The target was the sn-1-specific diacylglycerol lipase ABHD11 from the spider Trichonephila inaurata madagascariensis, possibly represented here by a single domain. The binder was a nanobody of 121 residues.

Target sequence: MIILWIANISFSQLFFAPMKLAYKVFEPVNGSNTRLSPLIFLHGIALSKEYWGNIPQIIANNTGRKAYVPDTRNHGESFWSEEFNDQLLMEDLFCFMDDIKAPKAVLIGHSMGGFIACKATLTAVRNS

Starting nanobody: EVQLVESGGGLVQAGGSLRLSCAASGRTSSLYKMGWFRQAPGKERTFVARIEWSDGSTYYADSVKGRFTISRDNAKNTVYLQMNSLKPEDTAIYYCAALIPISRYGLPLYWGQGTQVTVSS

Backbone model:
């Protein structure tokens, strides 16, 4: 099942032991509109940033938004950790947003990635 | 559950070779990745090599590229580390590691007990 979650969230930084995520960036061919929040694509379990193929480029082109496609912890080219749960996956996302200097983002998630997007959105709303 | 058993460690002179093995047993039908890490005395555990279970792609730490080769036997859920041109700096406990999903939302990291590799000059 594919769960597509699109949310424009804003969140303060978290001070956990954040994991630096490997990622790929897709720039719109006609340039990024810097007034728009970036897109962040979140893959499902046992997948990686490569899951999305050319979809992030297509959506970046059509929206004028820069697209970021990270590997979550234990996936793709990101580091391995014994600690793996939904809270940590969300915290990694918030730290990633800080790293790319994106106080707001449109989240697009598949399966596990959709769950991360939902949890992050609900947490940002609750804390605001 | 999942168990990882390493073998093949020992004492070897500099310039020599060793081959480590790690067999995964238990719930292994959905193996995602396997790899090797090492821990030298007084140091943190560091990445050595990994292999992607789906397509066999391999990745190495810079310090071992060209000298170490990771390989697998899919049917036996076993990974190997061929270590050539060994240096005293390679002396460490070598740990096998595996990522095996338990659910749509769980991807635990499993460790072996480790095998000692000692490279004498």
């Amino acid at each position: 099942m594919i769960i597509l979650w699109i949310a424009n969230i804003s969140f303060s930084q978290l001070f956990f032991a954040p994991m630096k995520l490997a990622y790929k960036v897709f720039e719109p061919v006609n340039g990024s509109n810097t007034r728009l929040s970036p897109l962040i694509f979140l893959h499902g379990i046992a997948l990686s940033k490569e899951y999305w193929g050319n979809i992030p480029q297509i959506i970046a082109n059509n929206t004028g938004r820069k697209a970021y496609v990270p590997d979550t912890r234990n996936h793709g080219e990101s580091f391995w950790s014994e600690e793996f749960n939904d809270q940590l996956l969300m915290e990694d996302l918030f730290c990633f947003m800080d790293d790319i200097k994106a106080p707001k983002a449109v989240l697009i998630g598949h399966s596990m990635g959709g769950f991360i997007a939902c949890k992050a959105t609900l947490t940002a709303v609750r804390n605001s | 559950e999942v168990q990882l058993v390493e073998s093949g460690g020992g004492l070897v002179q500099a310039g020599g070779s060793l081959r480590l093995s790690c067999a995964a047993s238990g719930r292994t039908s959905s193996l995602y990745k396997m790899g090797w890490f090492r821990q030298a005395p007084g140091k943190e555990r560091t990445f050595v090599a990994r292999i992607e279970w789906s397509d066999g792609s391999t990745y190495y730490a810079d310090s071992v590229k060209g000298r170490f080769t990771i390989s697998r036997d899919n049917a036996k859920n076993t990974v190997y580390l061929q270590m050539n041109s060994l240096k005293p700096e390679d002396t460490a406990i070598y740990y096998c590691a595996a990522l095996i999903p338990i659910s749509r939302y769980g991807l635990p990291l499993y460790w072996g007990q480790g095998t000692q590799v000692t490279v004498s000059s």

Residues are numbered sequentially along each chain, without an antibody numbering scheme. The site lay in the target's loops, around I45 to S48, N74 to E77, W80 to E82, F84 and S111. These offered hydrophobic side chains, exposed backbone groups and two acidic residues.

Every structure and effect described here was computed, and none was measured. Each step mutated the baseline, meaning the best design up to that point, and was compared with it.

## Step 1: T28I and I100T

For the nanobody in complex with the target, T28I with I100T was predicted to be an affinity-reducing change. Neither T28 in CDR1 nor I100 in CDR3 had held a steady contact, yet the variant could not be placed on the target with confidence. The contacts did not explain this, and both mutations were dropped.

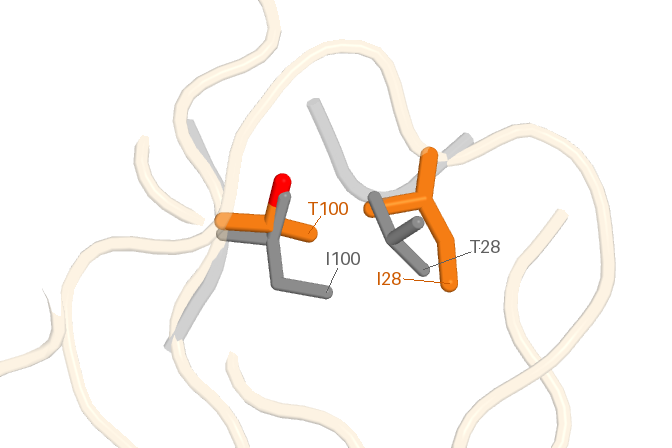
T28I and I100T, with no target residue near enough to draw; close-ups show old side chains in gray, new ones in orange and target residues in blue. These views use one predicted model apiece and draw its polar contacts as dashes; the description keeps to bonds found in a majority of the models.

## Step 2: P101L and R104E

The modelled interaction between the target and the P101L, R104E variant benefited. In CDR3, P101 had only grazed the target's I45 and A46, whereas L101 packed against I45, plausibly because leucine reaches farther across a hydrophobic surface. Position 104 stayed peripheral despite its reversed charge, and the binder's R50 gained a hydrogen bond to the backbone of target G76. The pair entered the baseline, their separate shares unknown.

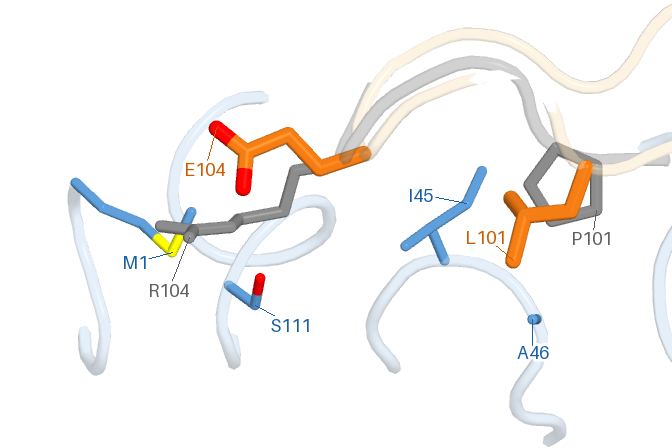
R104E and P101L beside target residues M1, I45, A46 and S111.

## Step 3: Y32F, E104H and L109Q

According to the prediction, the variant with Y32F, E104H and L109Q bound far worse than the baseline, and its pose was unreliable. Y32 in CDR1 had rested on the target's A46, E104 had brushed M1 and I45, and L109 in CDR3 had covered W80, S81 and E82. Losing a hydroxyl at 32 or adding polarity at 109 could each have hurt. None of the three was kept.

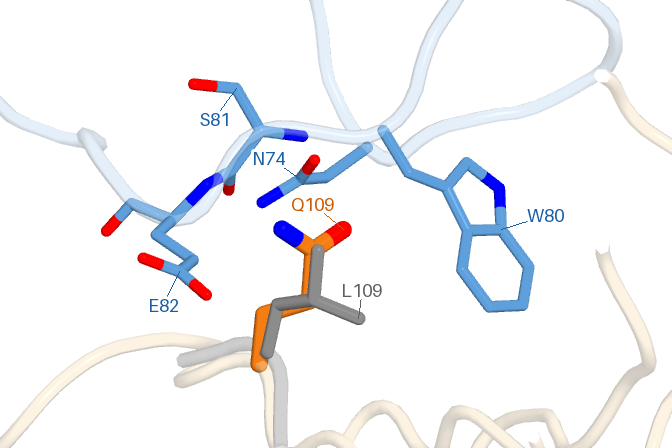
L109Q, laid onto the earlier design's pose, with target residues N74, W80, S81 and E82.

## Step 4: Y32W, E104W and L109E

Per the model, Y32W, E104W and L109E together probably lowered affinity by a large margin. No credible complex emerged, and the baseline stood. Tryptophan may have been too bulky where the binder's Y32 met target A46, and glutamate at 109 would have put a negative charge near the target's E82. The individual effects could not be separated.

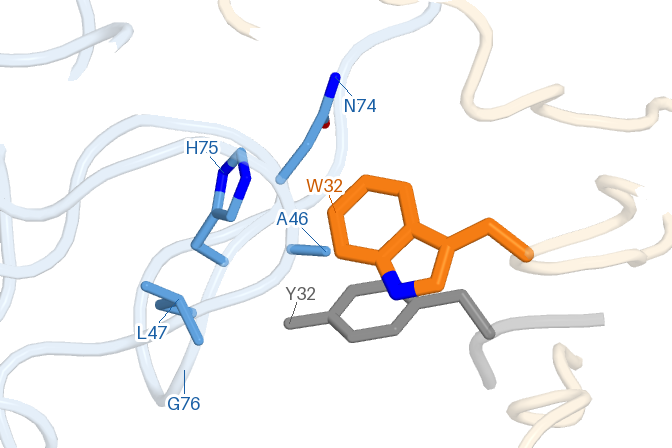
Y32W with target residues A46, L47, N74, H75 and G76.

## Step 5: L99N and L101V

In the computational screen, L99N with L101V was predicted to weaken binding greatly. In CDR3, L99 had lain against the target's N74 and W80, and L101 against I45. Asparagine is polar and valine is shorter than leucine, so both mutations plausibly withdrew hydrophobic surface. The variant had no dependable pose and was discarded.

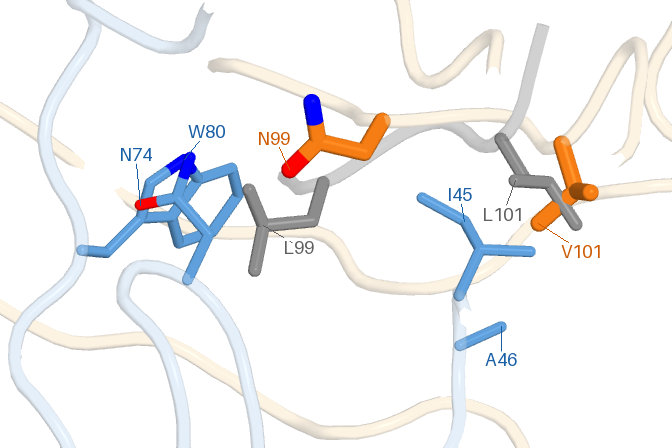
L99N and L101V with target residues I45, A46, N74 and W80.

## Step 6: K33M, I100V and G106K

The combination of K33M, I100V and G106K was computed to be affinity-enhancing. K33 in CDR1 had hydrogen-bonded to the target's G76 backbone and touched W80. M33 packed against both, perhaps preserving the useful length of lysine without the cost of burying a charge. In CDR3, V100 made no steady contact and K106 just reached target I45.

Elsewhere, the binder's Y32 gained a hydrogen bond to the G76 backbone, while its R50 and Y59 met target E77. All three mutations were carried forward, though none could be credited alone.

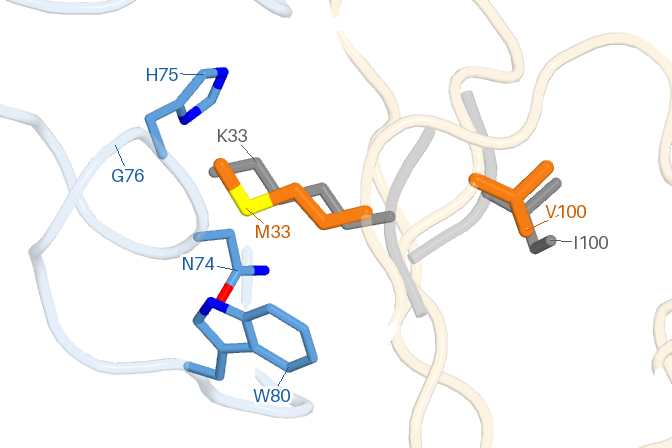
K33M and I100V with target residues N74, H75, G76 and W80.

## Step 7: Y32M

With Y32M, the predicted interaction suffered severely. The binder's Y32 had packed against target A46 and H75 while hydrogen-bonding to the backbones of L47 and G76. Methionine has neither the ring nor the hydroxyl, and the variant lost a well-defined pose, so tyrosine stayed. Phenylalanine and tryptophan, tried earlier alongside other mutations, also lack that hydroxyl, which suggested that the site needed both features.

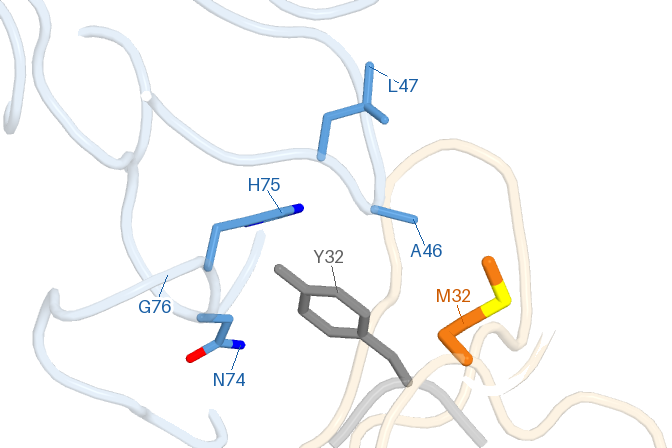
Y32M with target residues A46, L47, N74, H75 and G76.

## Step 8: L109V

The L109V variant was predicted to bind far less well than the baseline. The binder's leucine had spanned target W80, S81 and E82, but valine reached only E82. Since both side chains are hydrophobic, the loss probably came from shape and reach, with the shorter one falling short of the tryptophan. Leucine was retained.

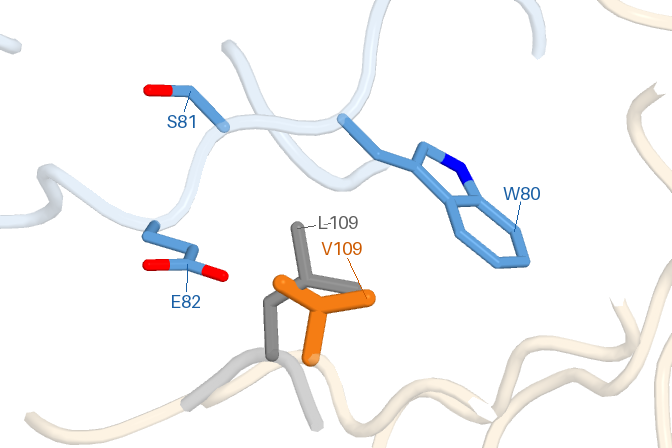
L109V with target residues W80, S81 and E82.

## Step 9: A97M and S103M

Per the model, A97M with S103M probably cut affinity sharply. In CDR3, A97 had sat against the target's W80, while S103 had scarcely met I45. Where a side chain as small as alanine already makes contact, there may be little room for methionine, although S103M could also have contributed. The variant's placement was uncertain, and it was set aside.

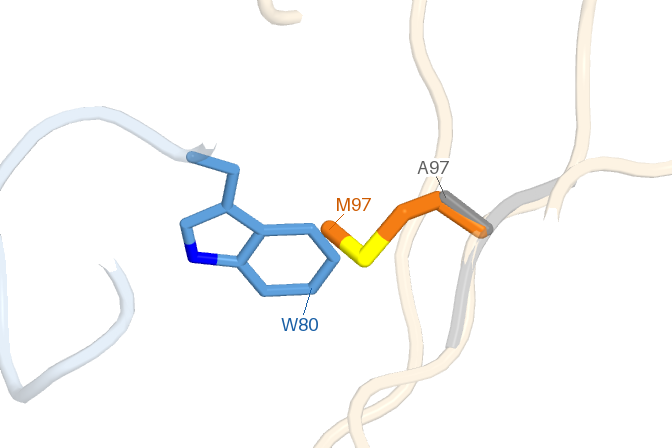
A97M, laid onto the earlier design's pose, beside target W80.

## Step 10: M34I

In the screen, M34I was predicted to weaken binding. This CDR1 position made only glancing contact with the target's W80 before and after, so the contacts gave no explanation. The residue usually points into a nanobody's core, where a branched side chain might have disturbed the loop's support. Methionine remained.

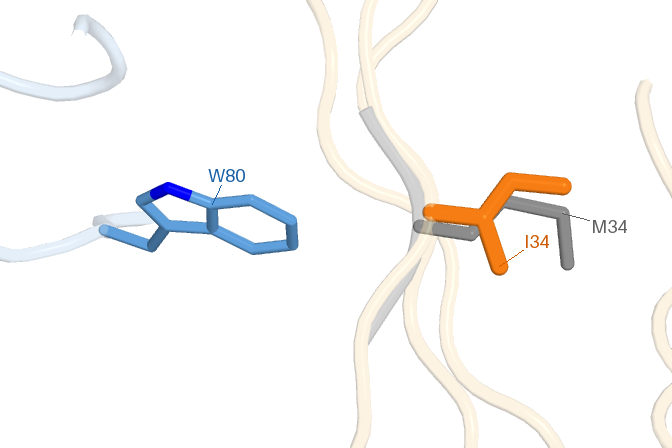
M34I beside target W80.

## Step 11: D55S

For the complex as modelled, D55S was an affinity-enhancing change. Neither residue at this CDR2 position touched the target steadily, and the binder's R50 actually lost its packing against target E77. Removing a negative charge might have suited a site bearing two glutamates, but no direct contact accounted for the gain. S55 joined the baseline.

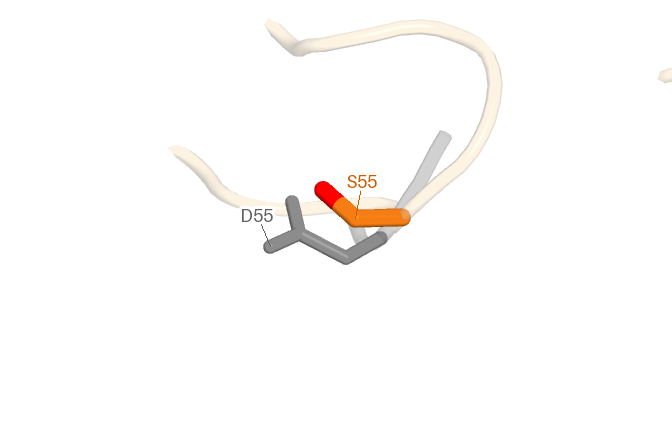
D55S, with no target residue close enough to be drawn.

## Step 12: L107Q

The computed interaction between the target and the L107Q variant suffered heavily. L107 in CDR3 had nestled against the target's N74, H75 and F84, with a hydrogen bond from its own backbone to N74. Glutamine could in principle have kept that bond, so the lack of a convincing pose more likely reflected a polar amide replacing hydrophobic packing. The mutation was rejected.

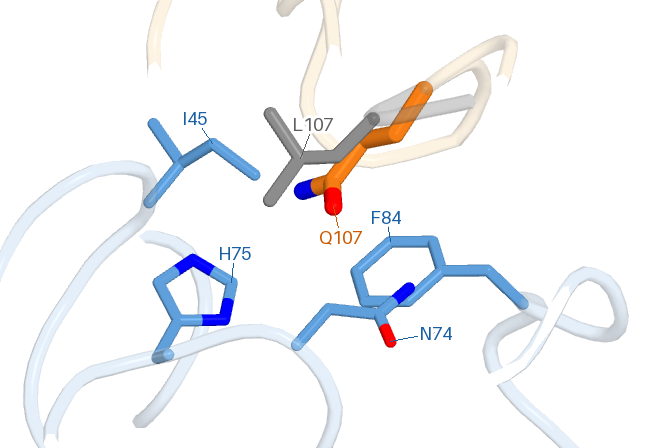
L107Q with target residues I45, N74, H75 and F84.

## Step 13: L101I and L109F

According to the prediction, the L101I, L109F variant bound worse than the baseline. The binder's L101 had covered target I45 and A46, but isoleucine kept only A46. F109 still met W80, S81 and E82, while the binder's L107 lost its backbone hydrogen bond to N74 and its contact with H75. Altered side-chain shapes may have shifted CDR3, and both leucines stayed.

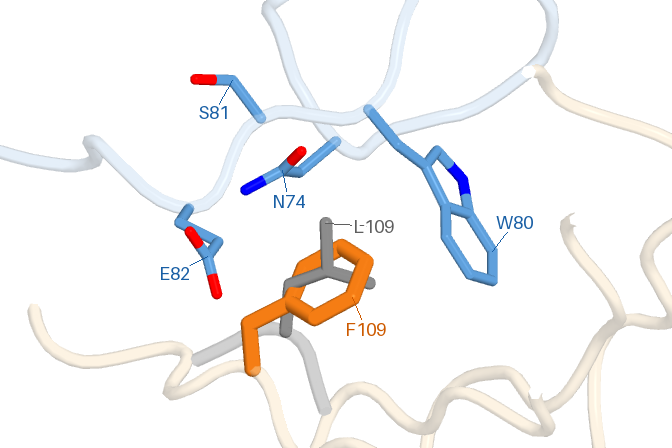
L109F with target residues N74, W80, S81 and E82.

## Step 14: R50Y, L101Y and Y105I

Per the model, R50Y, L101Y and Y105I together probably reduced affinity drastically. R50 in CDR2 had hydrogen-bonded to the target's G76 backbone and leaned on W80, a dual role suited to arginine's long, polar-tipped chain. L101 had contacted target I45 and A46, and Y105 had contacted F115. With three contacting residues replaced and no trustworthy pose, the cause was unresolved. The baseline was unchanged.

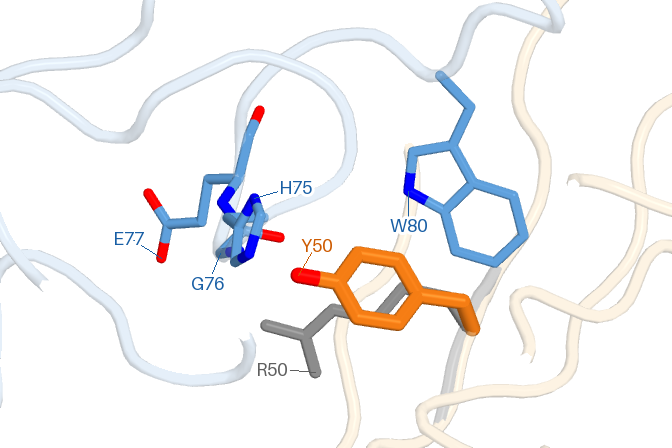
R50Y, laid onto the earlier design's pose, with target residues H75, G76, E77 and W80.

## Step 15: E52I

In the screen, E52I was predicted to strengthen binding. E52 in CDR2 had skimmed the target's A46, and I52 made no steady contact. The binder's L107 gained packing against target I45 but lost both its packing and its hydrogen bond with N74, and M33 lost contact with G76. These shifts did not clearly explain the gain, though removing an acid near a nonpolar patch may have helped. I52 was adopted.

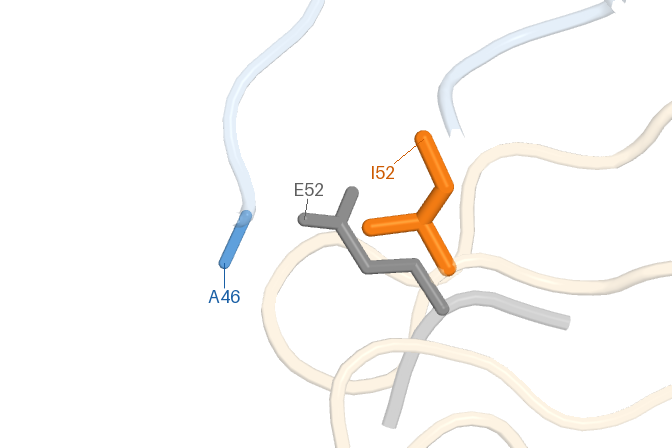
E52I beside target A46.

## Step 16: L99K

Taken alone, L99K was predicted to be a strongly affinity-reducing change. The binder's leucine had packed against target N74 and W80, and with lysine no pose could be assigned confidently. Together with the earlier asparagine variant, this suggested that the position tolerated polar or charged groups poorly. L99 was kept.

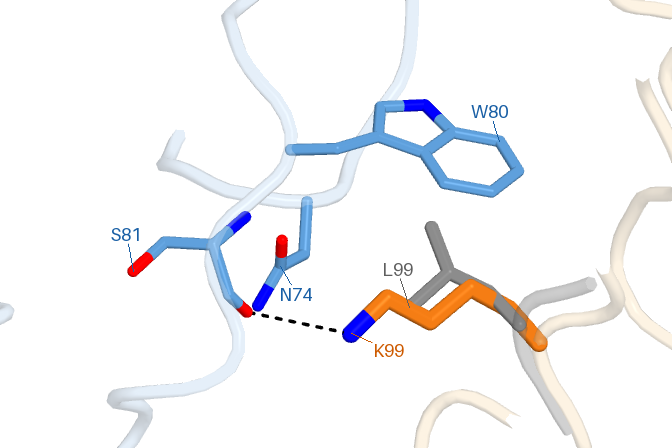
L99K with target residues N74, W80 and S81.

## Step 17: E104R and L109F

With E104R and L109F, the modelled interaction suffered greatly. Position 104 only brushed the target's I45 and S111 with either charge. F109 kept W80 and S81 but lost E82, against which the binder's W111 now packed, and M33 lost target H75. Both variants containing F109 had fared worse, hinting at a poor fit for the ring, but neither isolated it. The pair was not retained.

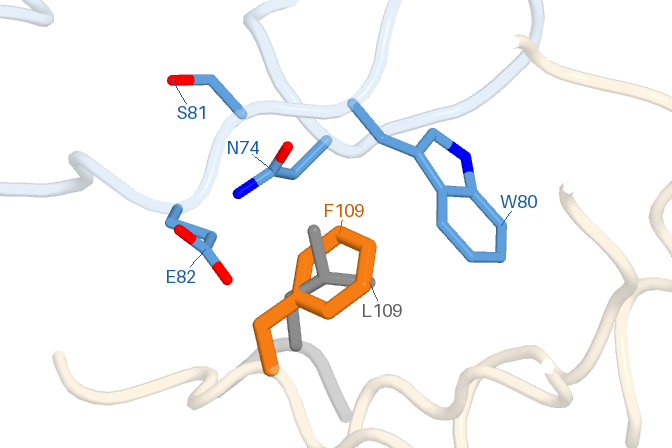
L109F with target residues N74, W80, S81 and E82.

## What the predictions favored

The best design was the baseline set in step 15, carrying K33M, E52I, D55S, I100V, P101L, R104E and G106K. Its interface was modelled with confidence, and it was predicted to bind far better than the starting nanobody.

Final nanobody: EVQLVESGGGLVQAGGSLRLSCAASGRTSSLYMMGWFRQAPGKERTFVARIIWSSGSTYYADSVKGRFTISRDNAKNTVYLQMNSLKPEDTAIYYCAALVLISEYKLPLYWGQGTQVTVSS

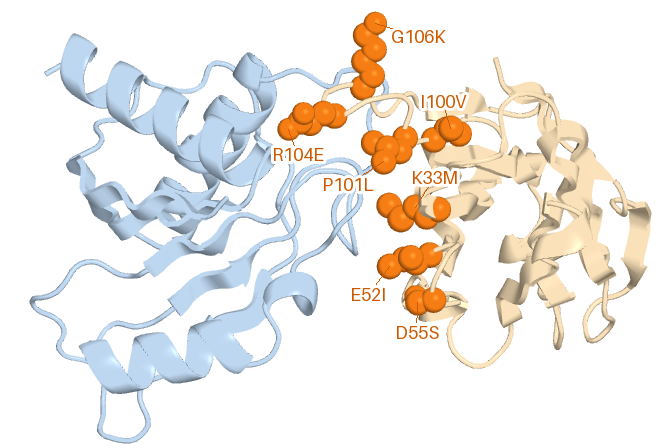
The whole final complex, with the target in pale blue, the binder in pale orange and side chains that differ from the start as orange spheres.

The predictions favored a largely hydrophobic cradle for the target's W80, built from the binder's M33, F37, A97, L99 and L109, together with R50. Leucine was preferred at 99 and 109, and position 97 probably needed to stay small. Two more leucines, L101 and L107, covered target I45, with the first extending to A46 and the second to H75 and F84.

The favored polar contacts were few and specific. The binder's Y32 combined ring packing with hydrogen bonds to the target's L47 and G76 backbones, R50 also bonded to G76, and framework W111 bonded to E82. Y59 added packing against target E77. At the margin, the predictions preferred uncharged residues to the original acids at 52 and 55, although the combination that introduced E104 showed that acids were not excluded everywhere.

The changes to avoid, by these predictions, were replacing Y32, putting a polar or charged side chain at 99 or 107, and shortening L109. Evidence from combined mutations also argued against added bulk at 97, polar or aromatic residues at 109, and exchanging L101 even for a close relative.